The binder covered a largely hydrophobic patch on the CRISPR-associated endoribonuclease Cas2 from Chloroflexota, where a strand runs through a short loop into a helix. A second helix presents arginines at the edge of this surface.

Target sequence: MRCLLIYDIPNDRARQKIADACLDYGLQRIQYSAFSGNLSRTHQRELMTEVKRRLGKNAGNIQLFTFPDDIWNARRVINQGESHE

Starting nanobody (VHH) sequence: QVQLQESGGGLVQAGGSLRLSCAASGSIFDNDPMGWYRQAPGKEREFVAAIIGDFITVYADSVKGRFTISRDNAKNTVYLQMNSLKPEDTAVYYCAVFESDDPDDEYWGQGTQVTVSS

Predicted complex (target, then binder):
Amino acid sequence: MRCLLIYDIPNDRARQKIADACLDYGLQRIQYSAFSGNLSRTHQRELMTEVKRRLGKNAGNIQLFTFPDDIWNARRVINQGESHE
Amino acid sequence: QVQLQESGGGLVQAGGSLRLSCAASGSIFDNDPMGWYRQAPGKEREFVAAIIGDFITVYADSVKGRFTISRDNAKNTVYLQMNSLKPEDTAVYYCAVFESDDPDDEYWGQGTQVTVSS
Repeated sequence: MRCLLIYDIPNDRARQKIADACLDYGLQRIQYSAFSGNLSRTHQRELMTEVKRRLGKNAGNIQLFTFPDDIWNARRVINQGESHE
Repeated sequence: QVQLQESGGGLVQAGGSLRLSCAASGSIFDNDPMGWYRQAPGKEREFVAAIIGDFITVYADSVKGRFTISRDNAKNTVYLQMNSLKPEDTAVYYCAVFESDDPDDEYWGQGTQVTVSS
């Protein structure tokens, strides 16, 4: 199952720690505050537990969407200029 | 424990329109990706359209520009507006939901028949 994790977190330290958790689980950054990759159900639950822990009491919104790869592969993409990291 | 019921199928002439509905019961509907798939006799089920959250829509190339997926979270319902129908669109249309936080990761409706006569 393809996962898309997106967030809006004002606190810089918390935001960095949550991005680090996404990378630790093997997700790839696709936008400044968006990560994507394939995770098992167990890893999805573990990741959401971990990002909640790292968010702590900071304000923020974190969403995880899970769907088949055929939905992911049907997305439209426009890239102009340089790659994002 | 999510139950899905499709409606709105039927017989229509080529070039016509139909609107399919998929009513969902259960929890966490407004966050879960939902989609439409279709299966013609003797063919594999194929992706048609999906909505992720309430803001990302995705379409198969064969229906892009003709079909529009939408969601009404107040009614727990997703819609598929099908315009400019072709005989190739003839199939059983299935609604699906893909729950993000539940051990049961997908639920399917029973399907509704769409028949497009030439």

Residues are numbered sequentially along each chain, not by an antibody scheme. All structures and outcomes described here were computed, and none was measured in the laboratory.

At the start, the target's Phe65 and Phe67 lay against CDR1 and CDR2, chiefly Pro33 and Ile52. The binder's Phe47, Ala50, Val58 and Phe98 surrounded target Ile71, while framework Tyr37 hydrogen-bonded to target Asp70. The starting design served as the first running best.

## Variant 1: D101E and D105S

Together, D101E and D105S left predicted affinity essentially unchanged, and neither was kept. In CDR3, position 101 only grazed target Arg45, and position 105 target Met1 and Arg41, both before and after. Such marginal contacts probably made it matter little that one acid was lengthened and another removed.

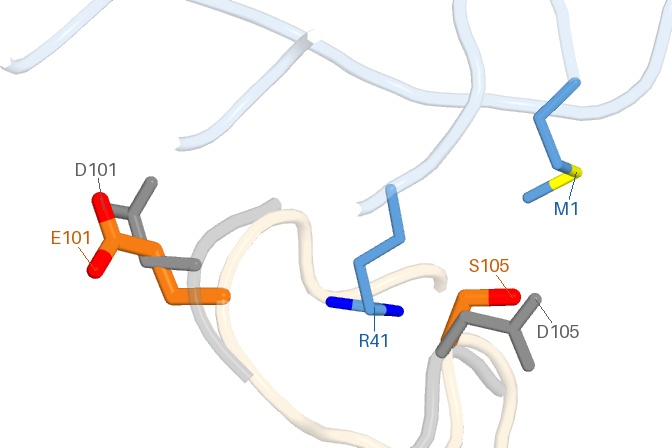
D105S and D101E near target Met1 and Arg41, with old side chains gray, new ones orange and target residues blue. The close-ups each come from a single predicted structure, whose polar contacts are dashed; the text follows the consensus of the predictions, so the two can differ.

## Variant 2: P33H, I52W and E99D

P33H, I52W and E99D had a strongly negative predicted effect, and the binder could not be placed reliably. Its Pro33 and Ile52 had rested on target Phe65 and Phe67, and Glu99 had made a backbone hydrogen bond with target Arg41. Two larger aromatic side chains may have crowded the phenylalanines.

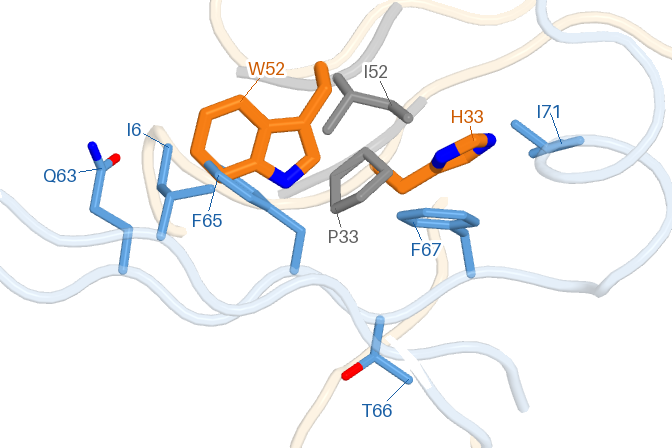
I52W and P33H, superposed on the earlier pose, with target Phe65, Phe67 and Ile71.

## Variant 3: E99L and S100V

Predicted affinity decreased sharply with E99L and S100V. These made CDR3 more hydrophobic where Glu99 had bonded to target Arg41 and Ser100 had brushed target Leu64 and Thr66. No dependable binding geometry emerged, so the contacts offered no explanation.

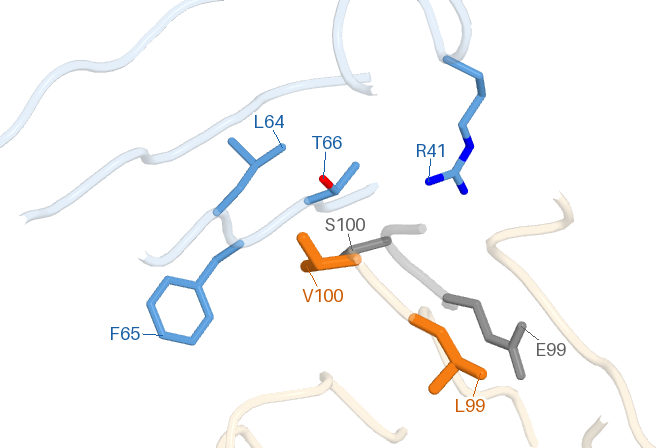
S100V and E99L beside target Arg41, Leu64, Phe65 and Thr66.

## Variant 4: I52T, F55I and D101P

I52T, F55I and D101P were predicted to diminish binding greatly, leaving the complex poorly defined. Both CDR2 changes shrank side chains that had covered target Phe65, while proline constrained CDR3 near target Arg45. Lost hydrophobic cover or an altered loop shape could have been responsible.

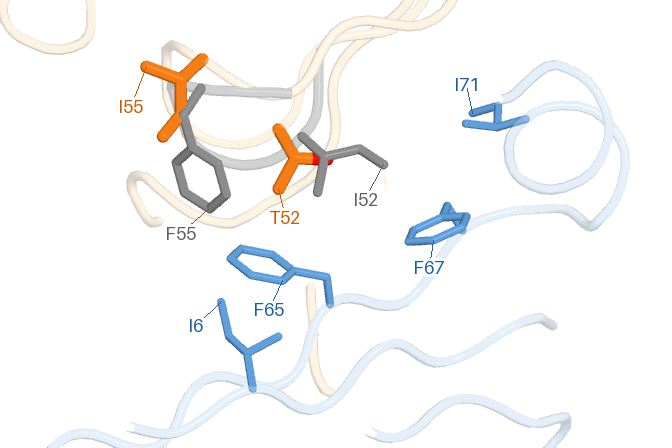
I52T and F55I, overlaid on the earlier pose, with target Ile6, Phe65, Phe67 and Ile71.

## Variant 5: P33Y, Y59W and P103D

For P33Y, Y59W and P103D, the predicted effect was strongly negative, with no trustworthy placement. The binder's Tyr59 and Pro103 had scarcely reached target Ala74 and Arg45, respectively. Its Pro33 had sat directly on the target's phenylalanine pair, where tyrosine may have been too large, although that change was not isolated.

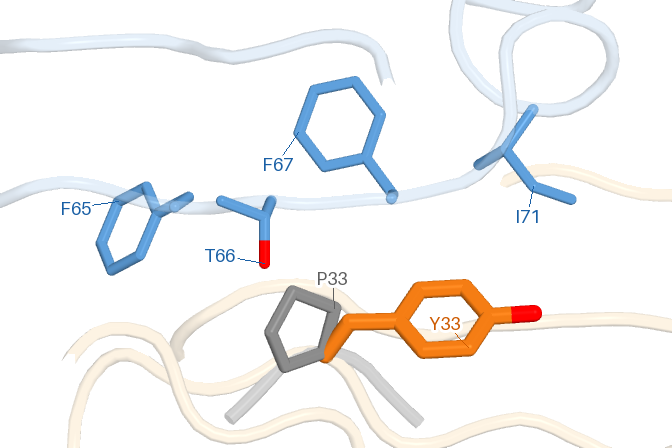
P33Y with target Phe65, Thr66, Phe67 and Ile71.

## Variant 6: P33T, S100V and D102G

P33T, S100V and D102G were predicted to boost binding, and this variant became the running best. In CDR1, Thr33 gave up proline's contact with target Phe65 but stayed on Phe67 and hydrogen-bonded to the backbone of Thr66. In CDR3, Val100 settled onto target Leu64, Phe65 and Thr66, a stretch that serine had hardly engaged. Backbone hydrogen bonds linked Val100 to target Arg41, and Gly102 to target Arg41 and Arg45.

Elsewhere, binder Asn31 gained a hydrogen bond to the backbone of target Leu64, and binder Ile52 reached target Ile71. Glycine's flexibility may have helped CDR3 lie against the target. S100V had also been part of variant 3, so its value apparently depended on its neighbours.

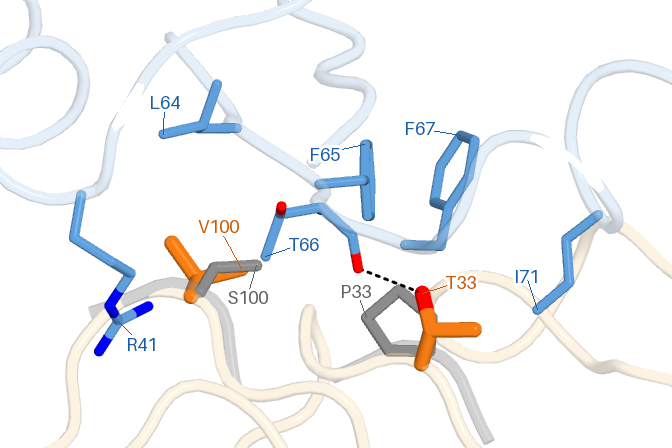
S100V and P33T with target Arg41 and the strand from Leu64 to Phe67.

## Variant 7: T33V, F98E and D105I

Against the new running best, T33V, F98E and D105I decreased predicted affinity steeply, and the binder's position became uncertain. Valine removed the hydroxyl of Thr33, and isoleucine replaced an acid beside target Met1 and Arg41. Glutamate put a charge where Phe98 had covered target Phe67, Pro68 and Ile71, plausibly a costly exchange on a nonpolar surface.

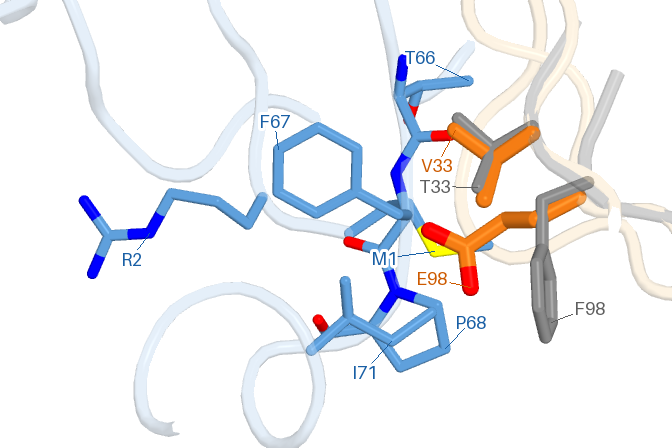
F98E and T33V, superposed on the earlier pose, with target Thr66, Phe67, Pro68 and Ile71.

## Variant 8: F55Y and G102D

The predicted effect of F55Y and G102D was negative. Binder Tyr55 lay on target Phe65 just as phenylalanine had. Asp102, however, lost glycine's backbone hydrogen bonds to target Arg41 and Arg45, suggesting that loop conformation mattered more here than a complementary charge.

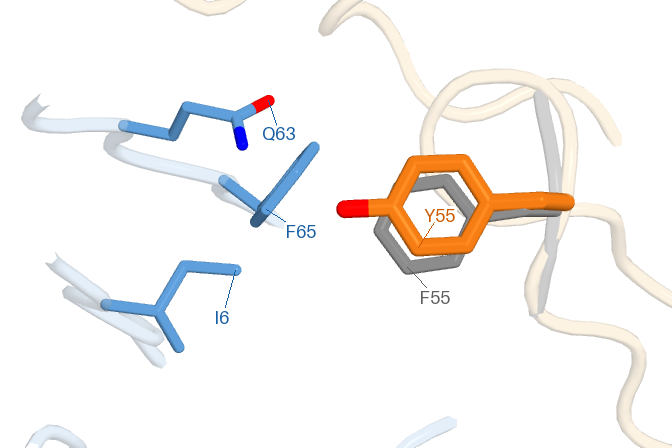
F55Y near target Ile6, Gln63 and Phe65.

## Variant 9: F98Y and D104E

F98Y and D104E were predicted to be roughly neutral and were not carried forward. Binder Tyr98 preserved the packing on target Phe67, Pro68 and Ile71, as expected of a similar ring. Target Arg41 gained a backbone hydrogen bond with binder Glu104 and a salt bridge with Asp105, without any evident net benefit.

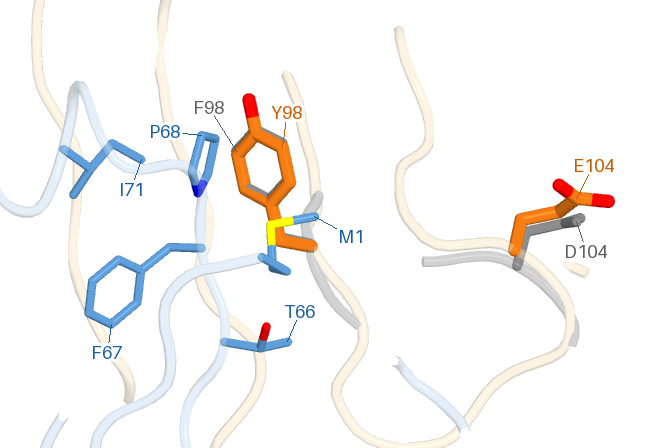
F98Y and D104E with target Met1, Phe67, Pro68 and Ile71.

## Variant 10: G53L, V58W and D105Y

A large decrease in predicted affinity followed G53L, V58W and D105Y, and no convincing complex was obtained. All added bulk to the binder: at Gly53 near target Phe65, at Val58 against target Ile71 and Ala74, and at Asp105 against target Met1 and Arg41. Crowding was a possible cause.

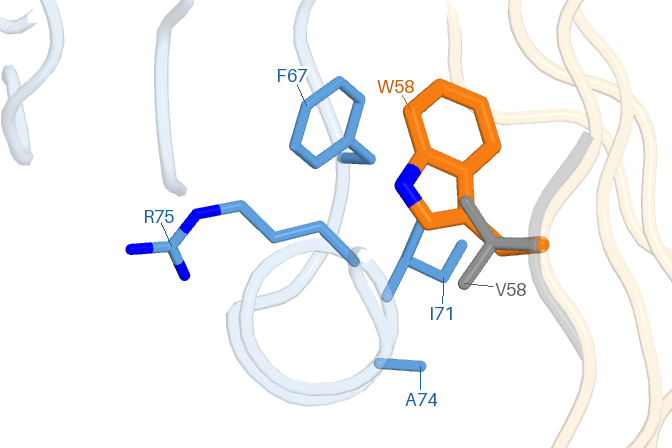
V58W beside target Phe67, Ile71, Ala74 and Arg75.

## Variant 11: E99L and D101E

With E99L and D101E, predicted affinity increased, and both entered the running best. Leu99 kept the backbone hydrogen bond to target Arg41 and added one to Thr66. Glu101 only skimmed Arg41, whereas aspartate had formed a salt bridge with target Arg45, and binder Gly102 also lost its bond to Arg45. These mixed contacts did not clearly explain the gain. Each change had appeared earlier without benefit, again pointing to the importance of the surrounding loop.

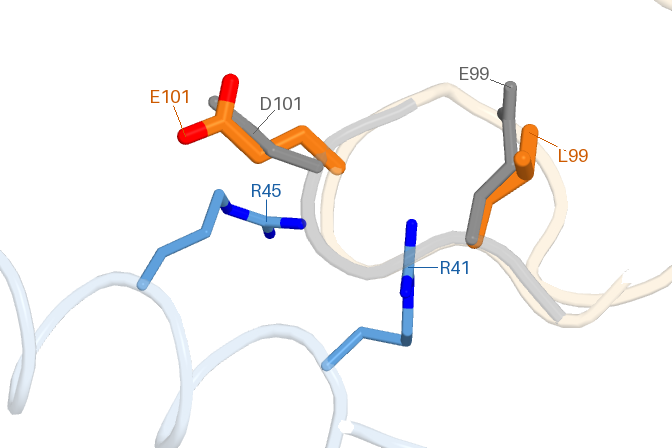
E99L and D101E with target Arg41 and Arg45.

## Variant 12: M34F, P103E and D105S

M34F, P103E and D105S had a positive predicted effect and were all adopted into the running best. Position 34 in CDR1 made no persistent target contact in either form. In CDR3, Glu103 came just within reach of target Arg41 and Arg45, while Ser105 stayed against Arg41 but left target Met1. Charge attraction or better internal packing might have contributed, but the direct contacts revealed little.

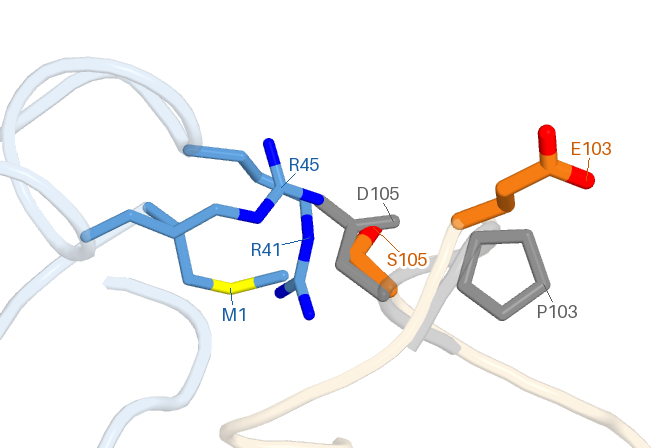
D105S and P103E near target Met1, Arg41 and Arg45.

## Variant 13: T33S, I52D and V58L

T33S, I52D and V58L were predicted to diminish binding severely, and the binder had no well-defined position. Its Ile52 had bridged target Phe65, Phe67 and Ile71, a setting probably ill suited to aspartate. The other changes trimmed a side chain on target Phe67 and enlarged one on Ala74, and may have added to the loss.

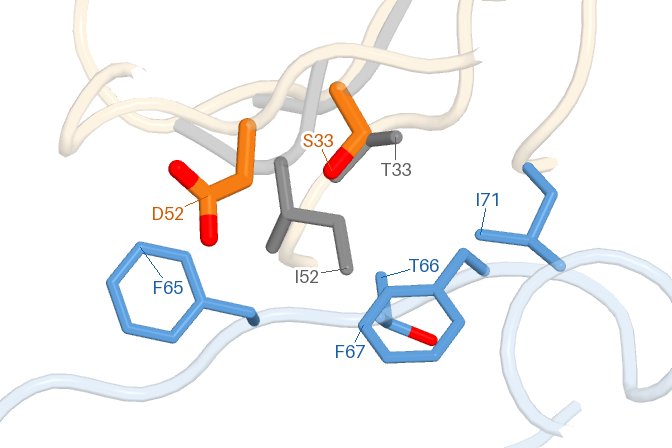
I52D and T33S, overlaid on the earlier pose, with target Phe65, Phe67 and Ile71.

## Variant 14: N31V and V58F

Predicted affinity decreased markedly with N31V and V58F. Binder Val31 still touched target Phe65 but could not reproduce asparagine's hydrogen bond to the backbone of target Leu64. Phe58 spread from target Ala74 onto Ile71 and Arg75. That broader contact either failed to offset the missing bond or was itself unfavorable.

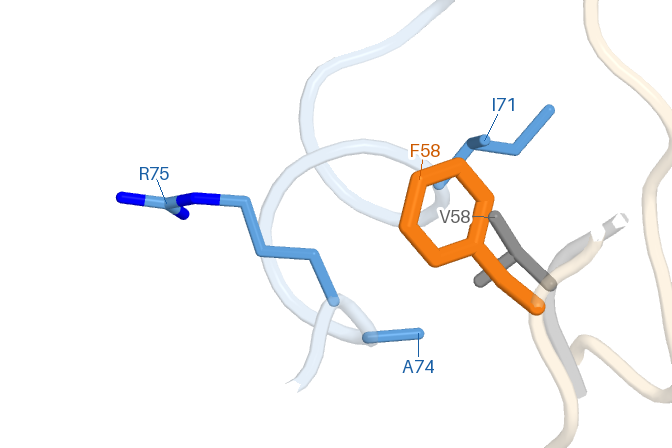
V58F with target Ile71, Ala74 and Arg75.

## Variant 15: V100F and E106W

The pair V100F and E106W had a strongly negative predicted effect. In CDR3, Phe100 retained valine's contacts, and Trp106 lay on target Pro68 and Ile71, whereas glutamate had only grazed target Met1. Although binder Val58 and Phe98 gained contacts, Phe47 and Phe98 came off target Ile71, and Tyr37 lost its packing on target Asp70. The new rings may have displaced a better-fitting arrangement.

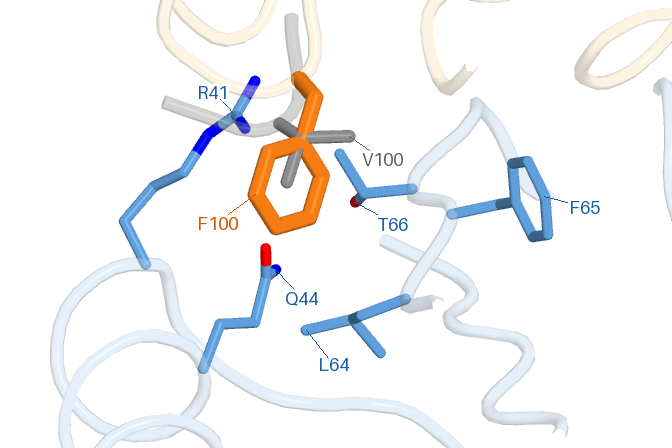
V100F with target Arg41, Gln44, Leu64, Phe65 and Thr66.

## Variant 16: Y59R and S105I

Y59R and S105I made no appreciable difference to predicted affinity, so the running best stood. Binder Arg59 remained as peripheral to target Ala74 as tyrosine had been. Position 105 traded target Arg41 for Met1, and binder Glu103 formed a salt bridge with target Arg45. As in variant 9, an extra ion pair came with no overall gain.

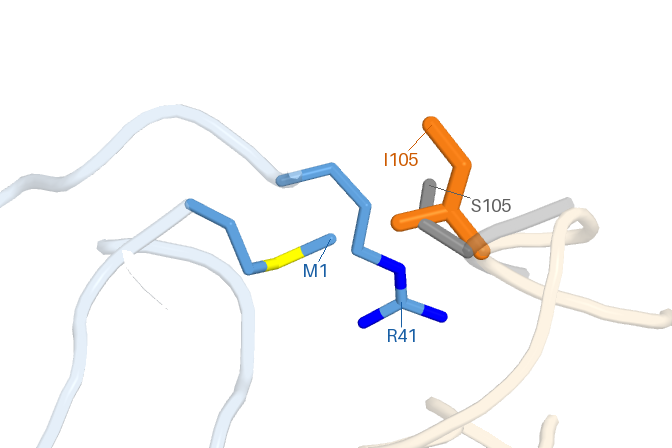
S105I beside target Met1 and Arg41.

## Variant 17: N31W, I52M and F98Y

Combining N31W, I52M and F98Y was predicted to diminish binding substantially. Binder Trp31 lost the hydrogen bond to target Leu64 and hardly met Phe65, while Met52 held target Phe67 but released Phe65 and Ile71. Tyr98 kept its packing and added target Met1. Since variant 9 had tolerated that tyrosine, the other two changes were likelier causes.

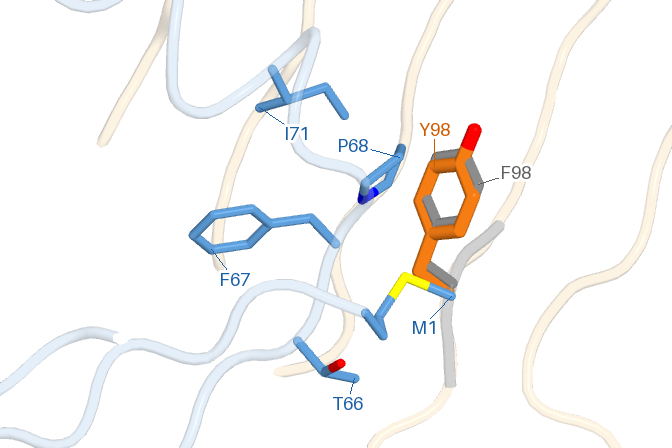
F98Y with target Met1, Phe67, Pro68 and Ile71.

## Variant 18: N31I and V100H

N31I and V100H decreased predicted affinity. Binder Ile31 stayed on target Phe65 but, like the other replacements for asparagine, lacked the bond to target Leu64. His100 retained the backbone hydrogen bond to target Arg41 while losing valine's packing along the target strand. Either loss could have mattered.

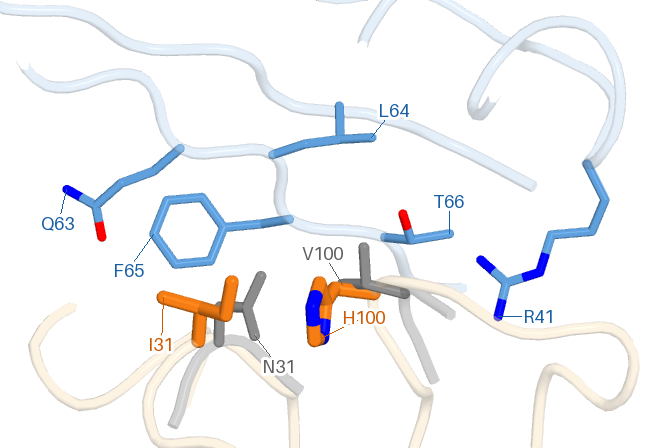
V100H and N31I near target Arg41, Leu64, Phe65 and Thr66.

## Variant 19: F98L, L99I and G102D

F98L, L99I and G102D produced a large negative predicted effect, with no reliable arrangement of the complex. CDR3 lost the ring that had covered target Phe67, Pro68 and Ile71, acquired a β-branched residue, and gave up the glycine bonded to target Arg41 and Arg45. Both packing and backbone geometry may have suffered.

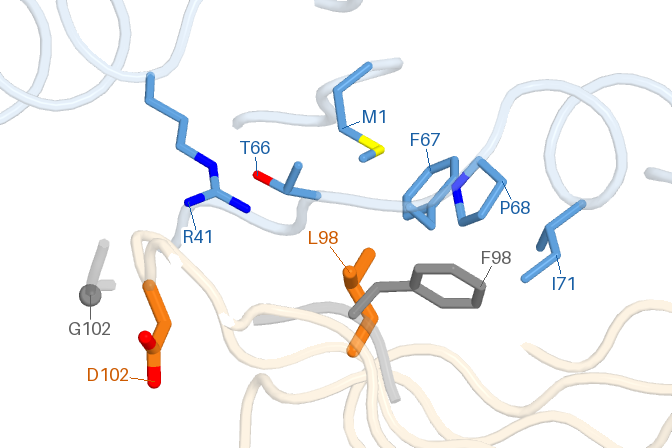
F98L and G102D with target Arg41, Phe67, Pro68 and Ile71.

## The final design

Variant 12 was the best overall, with predicted affinity greatly increased over the start. It carried P33T, M34F, E99L, S100V, D101E, D102G, P103E and D105S, and its interface was modelled with confidence.

Final sequence: QVQLQESGGGLVQAGGSLRLSCAASGSIFDNDTFGWYRQAPGKEREFVAAIIGDFITVYADSVKGRFTISRDNAKNTVYLQMNSLKPEDTAVYYCAVFLVEGEDSEYWGQGTQVTVSS

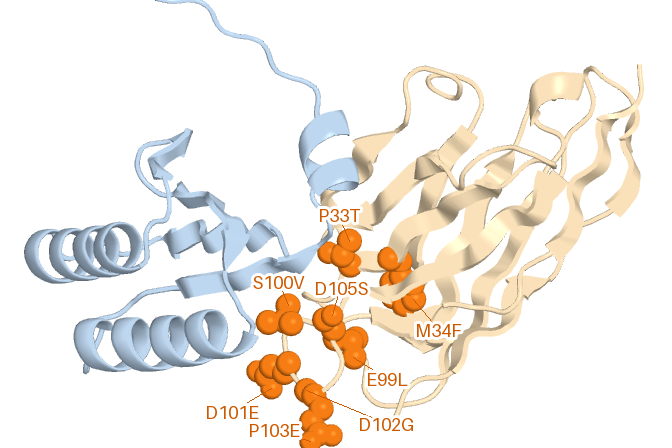
The final complex, with the target pale blue, the binder pale orange and side chains differing from the start as orange spheres.

## What the target favored

The predictions favored closely fitted hydrophobic cover over target Phe65, Phe67, Pro68 and Ile71. On the binder, this meant isoleucine at 52 and an aromatic ring at 55 and 98, supported by Phe47, Ala50 and a compact Val58 along the target helix. A small threonine at 33 suited the surface beside target Phe67. Hydrogen bonds flanked this core, from binder Asn31 to the backbone of target Leu64 and from binder Tyr37 to target Asp70.

In CDR3, the favored combination was leucine at 99, valine at 100 against the target strand, and glycine at 102. This stretch engaged target Arg41 and Arg45 through backbone hydrogen bonds, whereas variants with extra salt bridges brought no predicted advantage on that basis alone.

The predictions disfavored variants with charge at binder positions 52 or 98, large rings at 33, 58 or 100, hydrophobic replacements for Asn31, or aspartate at 102. Because changes were always made in groups, these preferences remained inferences about each position in its context.